The target is a glycosyl transferase family 28 C-terminal domain-containing protein from Gammaproteobacteria.

Target sequence: MIFLTVGTQLPFDRLVRLIDRWAERNPQVKVFAQIGDTDYQPRHFESCTFLDGEAYASAFKKAEFIIAHAGMGTILSALMAAKPVVVFPRVAALGEHRNEHQLATCRKLEGLKGCYIAYEDEQLLTLLDNLQGLEGEQISPYASDQLIDAIDNFIRQP

Starting minibinder sequence: NLRENIISFLQAFRYISKIIRKLRKALREKKISEETFRKVLSLFKKFFKKNFGWDDDFDEFFDDF

Here is the predicted structure of the unmutated complex.
């Protein structure tokens, strides 16, 4: 099962439509999607506008693969759960976000195993056609004592 | 190494996100001032810029769930 999420603030219909068309060609694959407040109705999978914390955690737990906008929280959750995450950033130049924050997130995470970034439609479809070859990356959610001390010392300075 | 830097970035993000949630609660309960809250956010922004080269607005950064 694939969990598709666009986050809770803005629709991301370019991503949802791409996955909907891909799912049409792949009816053996189950998709469940959180798609935000949009008039678009996917034809080939079940969707909802919003998932609360428990429903979100349940959808995440059931999923083998995560497809997501470039939301840092979603990406971190996938890596903590050792689930492959395919990331597709919103582009502000297309009116999908107020700024290019999601592109910056993607650039920061390039090279991390378990996080598969697609910047363009064809890259996304190529990753989807090879989902079974994607591996997760288990990361510890806990910062080291050294990192915690560095953060704490930084905020205590006058 | 690049992988370790990315992992540290993610771990710092998670740690700081928890602190910001607690600070937002304290602000709503009027246990801290808006000035104190914004000062701490400014320090977190400086920390990320210094240590990870990250120069984005924290409010939007932590709202991307």
């Amino acid at each position: 099962m694939i969990f598709l999420t666009v986050g809770t603030q803005l629709p991301f219909d370019r991503l949802v439509r791409l996955i909907d068309r891909w799912a049409e060609r792949n009816p053996q694959v189950k998709v469940f999607a959180q798609i935000g407040d949009t008039d678009y109705q996917p034809r080939h999978f079940e969707s909802c506008t919003f998932l609360d914390g428990e429903a979100y955690a349940s959808a995440f737990k059931k999923a083998e693969f995560i497809i997501a906008h470039a939301g840092m929280g979603t990406i971190l959750s996938a890596l903590m759960a050792a689930k492959p995450v395919v990331v597709f950033p919103r582009v502000a130049a297309l009116g999908e976000h107020r700024n290019e924050h999601q592109l910056a997130t993607c650039r920061k995470l390039e090279g991390l195993k378990g996080c598969y970034i697609a910047y363009e439609d064809e890259q996304l479809l190529t990753l989807l056609d090879n989902l079974q070859g994607l591996e997760g990356e288990q990361i510890s959610p806990y910062a080291s004592d050294q990192l915690i001390d560095a953060i704490d010392n930084f905020i205590r300075q006058p | 190494n690049l992988r370790e830097n990315i992992i540290s970035f993610l771990q710092a993000f998670r740690y700081i996100s928890k602190i910001i949630r607690k600070l937002r609660k304290a602000l709503r309960e009027k246990k801290i001032s808006e000035e104190t809250f914004r000062k701490v956010l400014s320090l977190f922004k400086k920390f990320f810029k210094k240590n990870f080269g990250w120069d984005d607005d924290f409010d939007e950064f932590f709202d991307d769930f």

All structures and binding effects described here are computed predictions, and none has been measured.

The first variant carries L2R and R14Y, and its predicted effect is positive. In the binder's first helix, Leu2 only grazes target Glu110, whereas Arg2 hydrogen-bonds to the backbone of target Arg107 and Glu110. Tyr14 gives up the arginine's hydrogen bond to target Pro141 but still rests against Leu76 and Pro141 and adds Tyr142. An aromatic ring plausibly suits this largely nonpolar patch, though either substitution could explain the gain. This variant becomes the current lead.

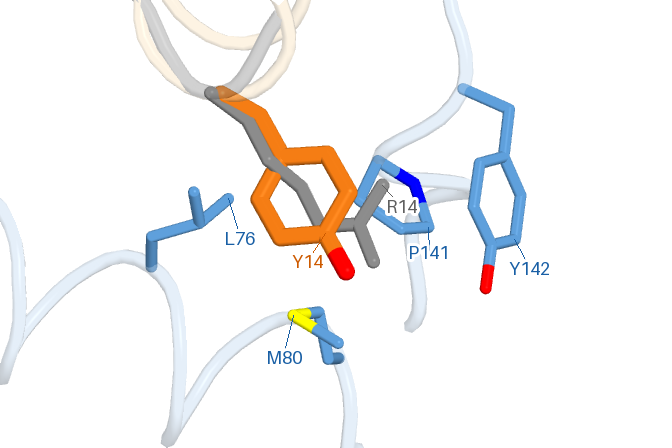
R14Y beside target Leu76, Met80, Pro141 and Tyr142, with the old side chain in gray, the new one in orange and target residues in blue. Each close-up shows one of several predicted models, with close polar atoms joined by dashes; a bond that most other predictions lack is treated as absent in the text.

Adding V40T and F44Y in the second helix also has a positive predicted effect, and both are kept. Binder position 40 makes no lasting contact before or after. Tyr44 lies against target Ile151 as well as the Ile155 that Phe44 touches, which may cover this hydrophobic helix face better. Contacts also shift at the binder's tail, so the cause is uncertain.

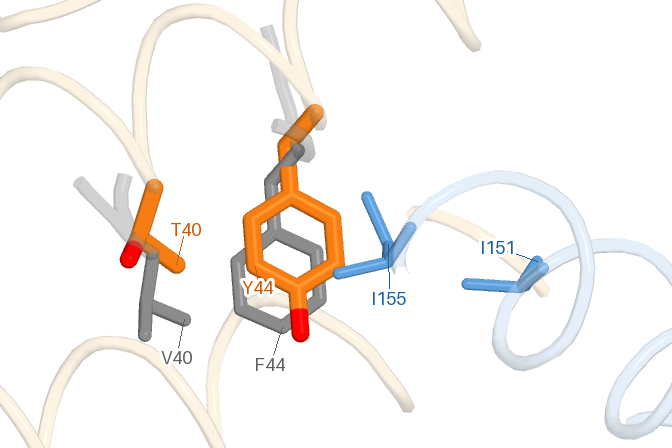
F44Y and V40T, shown with target Ile151 and Ile155.

F61D, alone in the third helix, gives a positive predicted effect and joins the current lead. Like the phenylalanine, Asp61 sits against target Met72 and His101, but it adds hydrogen bonds to His101 and the Met72 backbone. The carboxylate appears to satisfy polar groups that a phenyl ring cannot, outweighing contacts lost by binder Glu60 and Asp64.

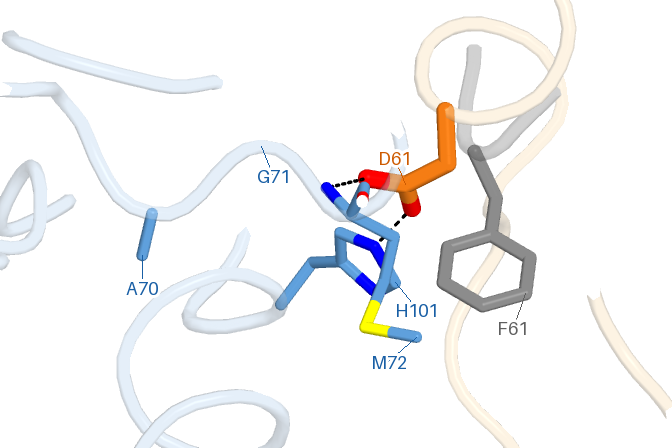
F61D near target Ala70, Gly71, Met72 and His101, with the old binder overlaid on the new pose.

For Y14H with W54L, the predicted effect is negative, so the current lead stands. His14 keeps target Leu76 and Pro141 but misses Met80 and Tyr142, which the larger tyrosine reaches. In the binder's loop, Trp54 touches target Met72, His101 and Ala104 and hydrogen-bonds to Thr105, while Leu54 has no stable partner. Either loss could be responsible.

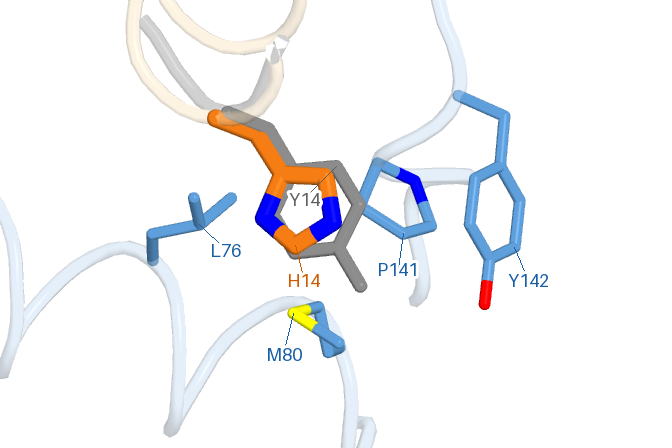
Y14H with target Leu76, Met80, Pro141 and Tyr142.

F58I and D64N together have an essentially neutral predicted effect and are not adopted. Ile58, in the third helix, loses the phenylalanine's contact with target His101. In the binder's tail, Asp64 hydrogen-bonds to target His69 and Thr74 and lies against Gly71 and Gly73, whereas Asn64 retains only a bond to Thr74. The contacts do not explain why these losses cost so little.

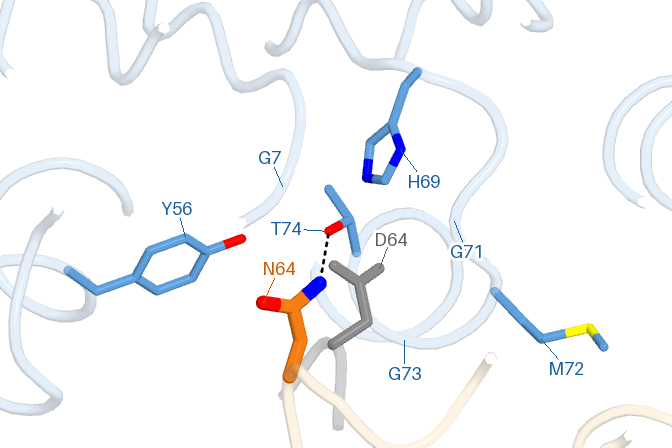
D64N near target His69, Gly71, Gly73 and Thr74.

Pairing L10W with F65N produces a negative predicted effect, and both are dropped. In the first helix, Trp10 adds target Ile75 to the leucine's partners Met72, Leu76 and Leu109, but neighbouring binder residues Ile6 and Phe9 lose contacts, perhaps because the bulky ring crowds them. The terminal Asn65 trades packing against target Gly73 and Leu76 for contact with Tyr56 and a backbone hydrogen bond to Thr74.

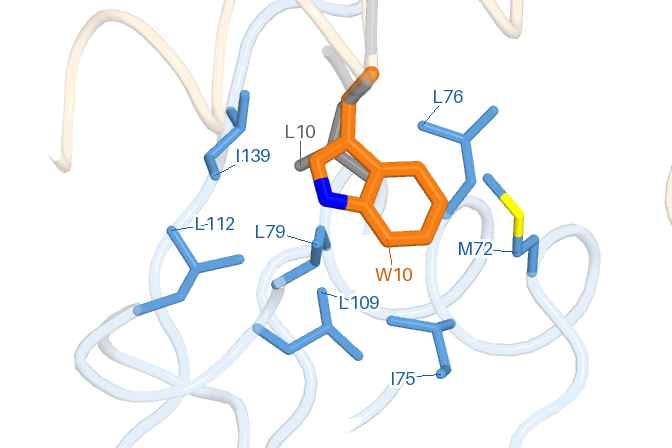
L10W among target Met72, Ile75, Leu76 and Leu109.

The predicted effect of F9M with W54V is positive, and this variant becomes the current lead. Met9 keeps the phenylalanine's contacts with target Met72, Lys108 and Leu109. Val54 touches only target Lys108, giving up the tryptophan's broader network, while binder Leu10 and Phe13 gain target Ile139 and Gly73, respectively. Less bulk may let the first helix settle more closely, and Trp54 appears dispensable, at least alongside Met9.

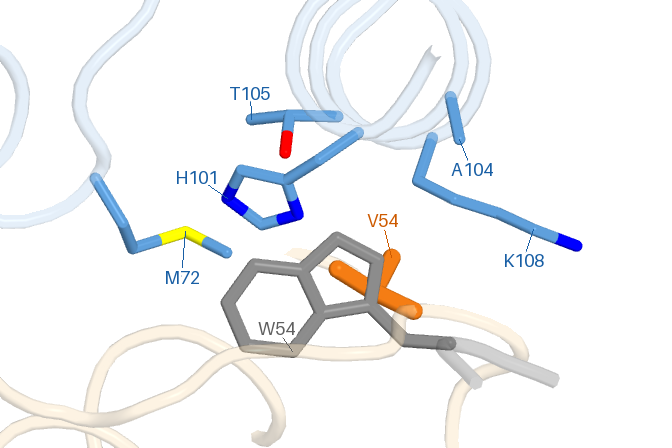
W54V with target Met72, His101, Ala104, Thr105 and Lys108.

E60S plus F65V leaves predicted binding about unchanged, and neither is kept. In the current lead, binder Glu60 hydrogen-bonds to target His69, Thr74 and the backbone from Met72 to Thr74; the shorter Ser60 loses all of this. Val65 settles against target Phe60 and Ser77, where Phe65 only skims Ser77. The two changes may offset each other, or both may matter little.

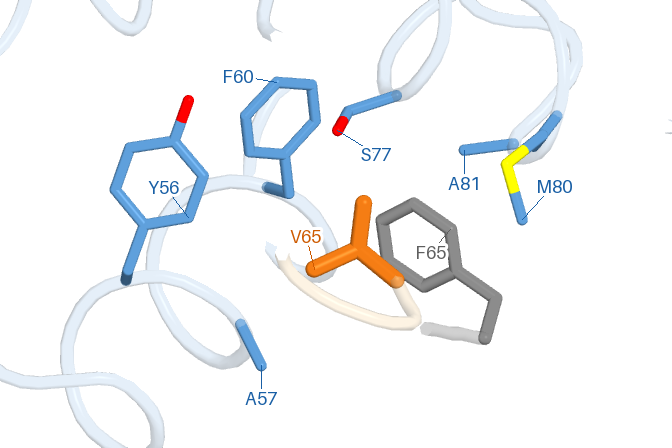
F65V near target Tyr56, Phe60, Ser77 and Met80.

With L10M and E60L, the predicted effect is negative and the current lead is retained. Met10 keeps target Met72 and Ile139 and reaches Ile75, Leu76 and Leu79, but leaves Leu109. Leu60 cannot form the glutamate's side-chain hydrogen bonds and makes no sustained contact. Since the Ser60 variant tolerates that loss, methionine may fit position 10 less well despite touching more residues, although the substitutions are not tested separately.

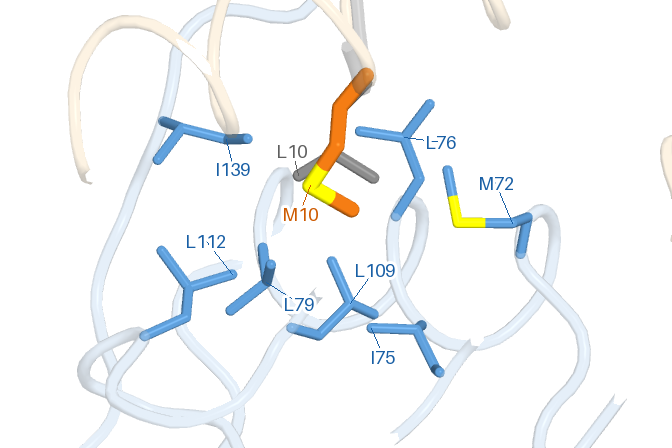
L10M among target Met72, Ile75, Leu76, Leu79, Leu109 and Ile139.

Combining F48M and F58I has a positive predicted effect, and both enter the current lead. Target Met72 changes partners: it loses Phe48 of the binder's second helix, with Met48 staying clear, and gains Ile58, where Phe58 had no steady contact. Binder Asp57 and Glu60 add backbone hydrogen bonds to target His101 and Gln9, respectively, suggesting a better-seated third helix. F58I also appears in an earlier neutral pair, so any benefit from it may depend on context.

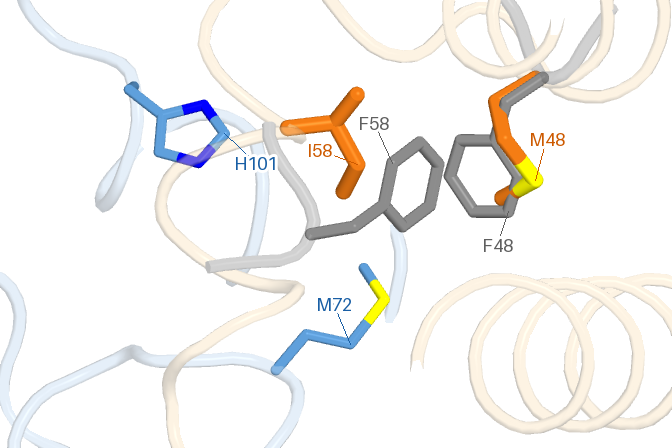
F58I and F48M near target Met72 and His101, with the old binder superimposed on the new pose.

I16T with F47V has a strongly negative predicted effect and is discarded. Binder Ile16 nestles against target Ile151, which Thr16 hardly reaches. In the second helix, Val47 keeps target Ile151 and Phe154 but loses the phenylalanine's contact with Ala150. Both substitutions remove nonpolar bulk from the same target helix face, probably leaving it poorly covered.

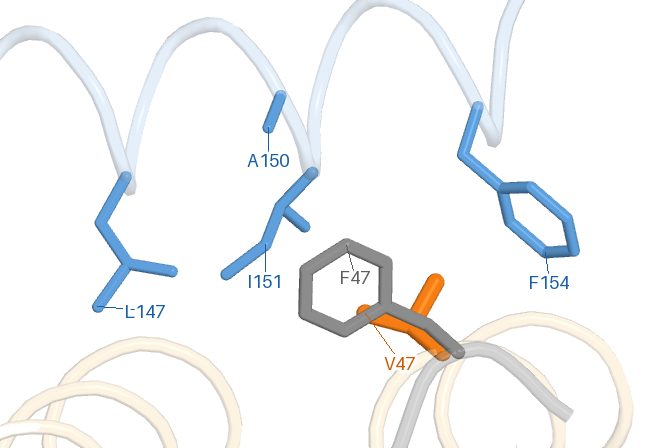
F47V facing target Leu147, Ala150, Ile151 and Phe154.

R3E and L43A make no appreciable predicted difference, so the current lead stays. Reversing the charge at binder position 3 replaces a salt bridge to target Glu137 with packing against Lys113 and a hydrogen bond to its backbone. Ala43 merely brushes target Phe154 and Ile155, whereas Leu43 packs against Ile155. These positions seem fairly tolerant.

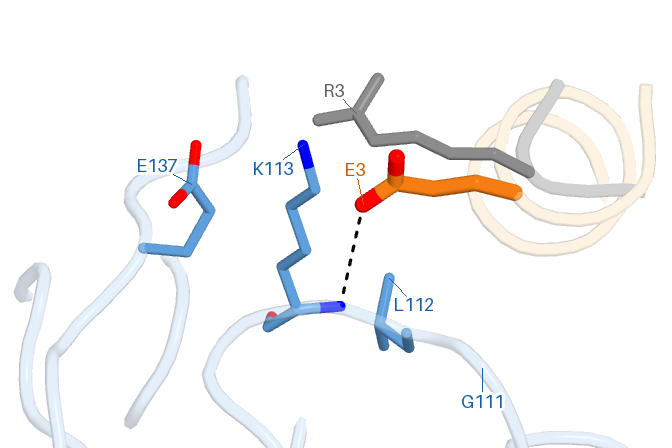
R3E with target Gly111, Leu112, Lys113 and Glu137.

A strongly negative predicted effect follows from Q11L with D55H, and neither is carried forward. Leu11 preserves the packing against target Pro141, Tyr142 and Ala143 but cannot reproduce the glutamine's hydrogen bonds to the Ser140 and Tyr142 backbone. In the binder's loop, His55 touches target Asn99 and His101 but lacks the aspartate's hydrogen bond to His101. Covering polar groups without pairing them is a likely cost.

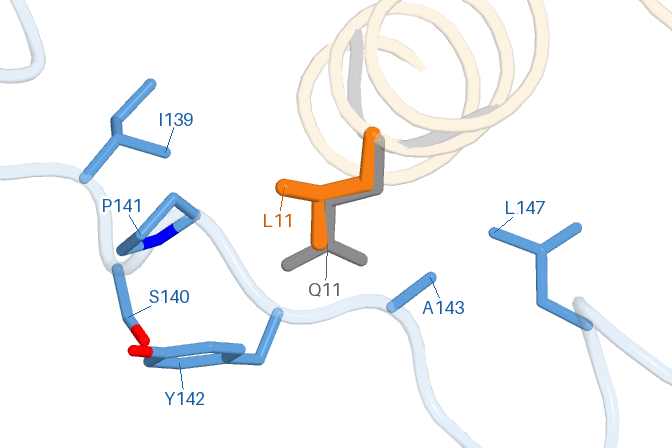
Q11L along target Ser140, Pro141, Tyr142 and Ala143.

For F52Y and F65M, the predicted effect is roughly neutral, leaving the current lead in place. Binder residue 52 bonds to target Lys108 through its own backbone, which tyrosine also does. Met65 takes over the phenylalanine's contacts with target Gly73 and Leu76. Both substitutions thus appear conservative, although binder Asp64 loses part of its network.

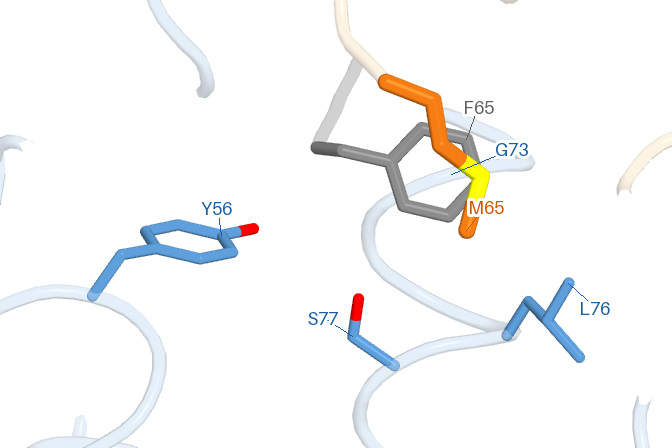
F65M near target Tyr56, Gly73, Leu76 and Ser77.

The variant with Q11M and F65Y shows a strongly negative predicted effect and is set aside. Met11, like Leu11, fits against the target loop without bonding to the Ser140 and Tyr142 backbone. Tyr65 moves from target Gly73 and Leu76 to Tyr56. Two large setbacks now share the loss of the binder's Gln11 amide, which points to its importance, though neither isolates it.

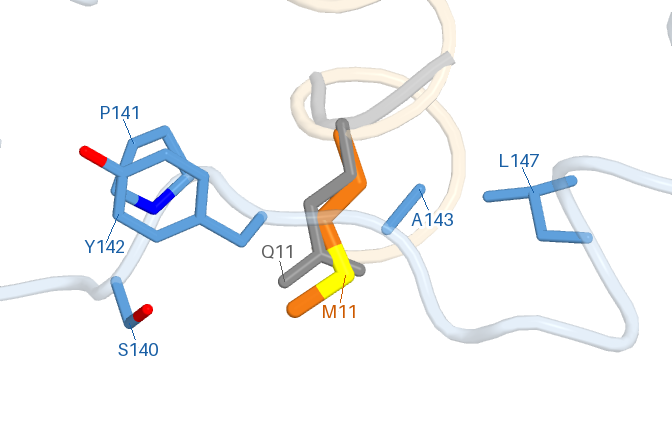
Q11M beside target Ser140, Pro141, Tyr142 and Ala143.

F47H together with I58Q is strongly negative in its predicted effect, and the current lead is unchanged. His47 holds target Ile151 and Phe154 but loses Ala150, as Val47 does. Gln58 gives up the isoleucine's contact with target Met72 and only grazes His101, while binder Phe13 loses target Leu76. Both substitutions put polar groups at hydrophobic contacts, which plausibly explains the decline.

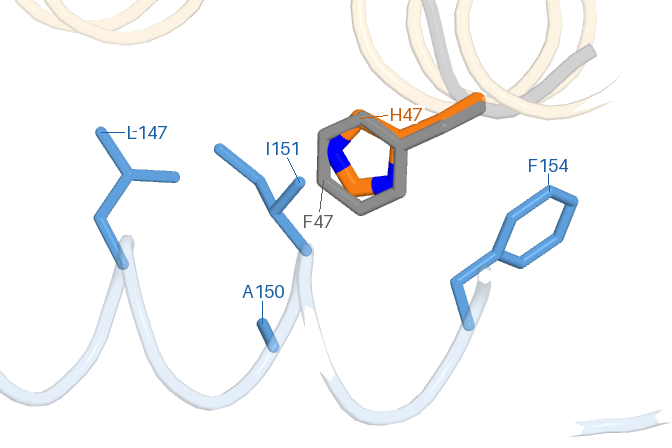
F47H opposite target Leu147, Ala150, Ile151 and Phe154.

The best design overall carries L2R, F9M, R14Y, V40T, F44Y, F48M, W54V, F58I and F61D. Relative to the start, the predicted effect is strongly positive, and the interface is modelled with confidence.

Final sequence: NRRENIISMLQAFYYISKIIRKLRKALREKKISEETFRKTLSLYKKFMKKNFGVDDDIDEDFDDF

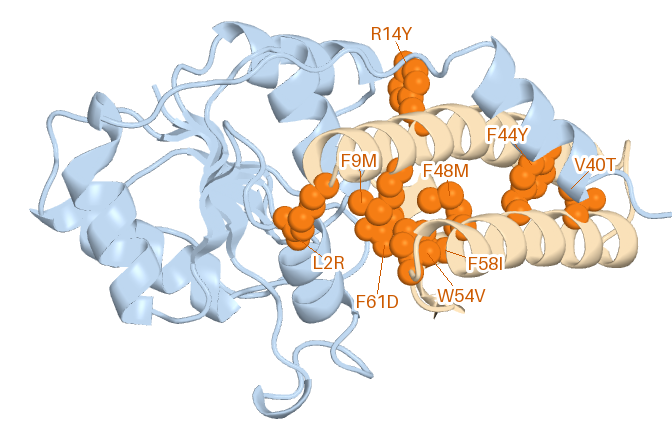
The whole final complex, with the target in pale blue, the binder in pale orange and side chains that differ from the start as orange spheres.

The predictions favor a binder that covers two hydrophobic surfaces and pairs the polar groups beside them. Around target Met72, Leu76 and Leu109, they favor nonpolar side chains such as binder Ile6, Met9, Leu10, Phe13 and Ile58, with Tyr14 extending to target Pro141 and Tyr142. The target helix bearing Ile151, Phe154 and Ile155 suits large aromatic or aliphatic residues, as in binder Tyr15, Ile16, Tyr44 and Phe47. The favored polar anchors are binder Gln11, whose amide meets the target backbone at Ser140 and Tyr142, and binder Asp61, whose carboxylate engages target Met72 and His101.

Binder positions 3, 43, 52 and 64 appear more forgiving. Although the evidence comes from paired substitutions, the predictions argue against a nonpolar residue at binder position 11, smaller or more polar residues at 16 and 47, and tryptophan or methionine in place of Leu10.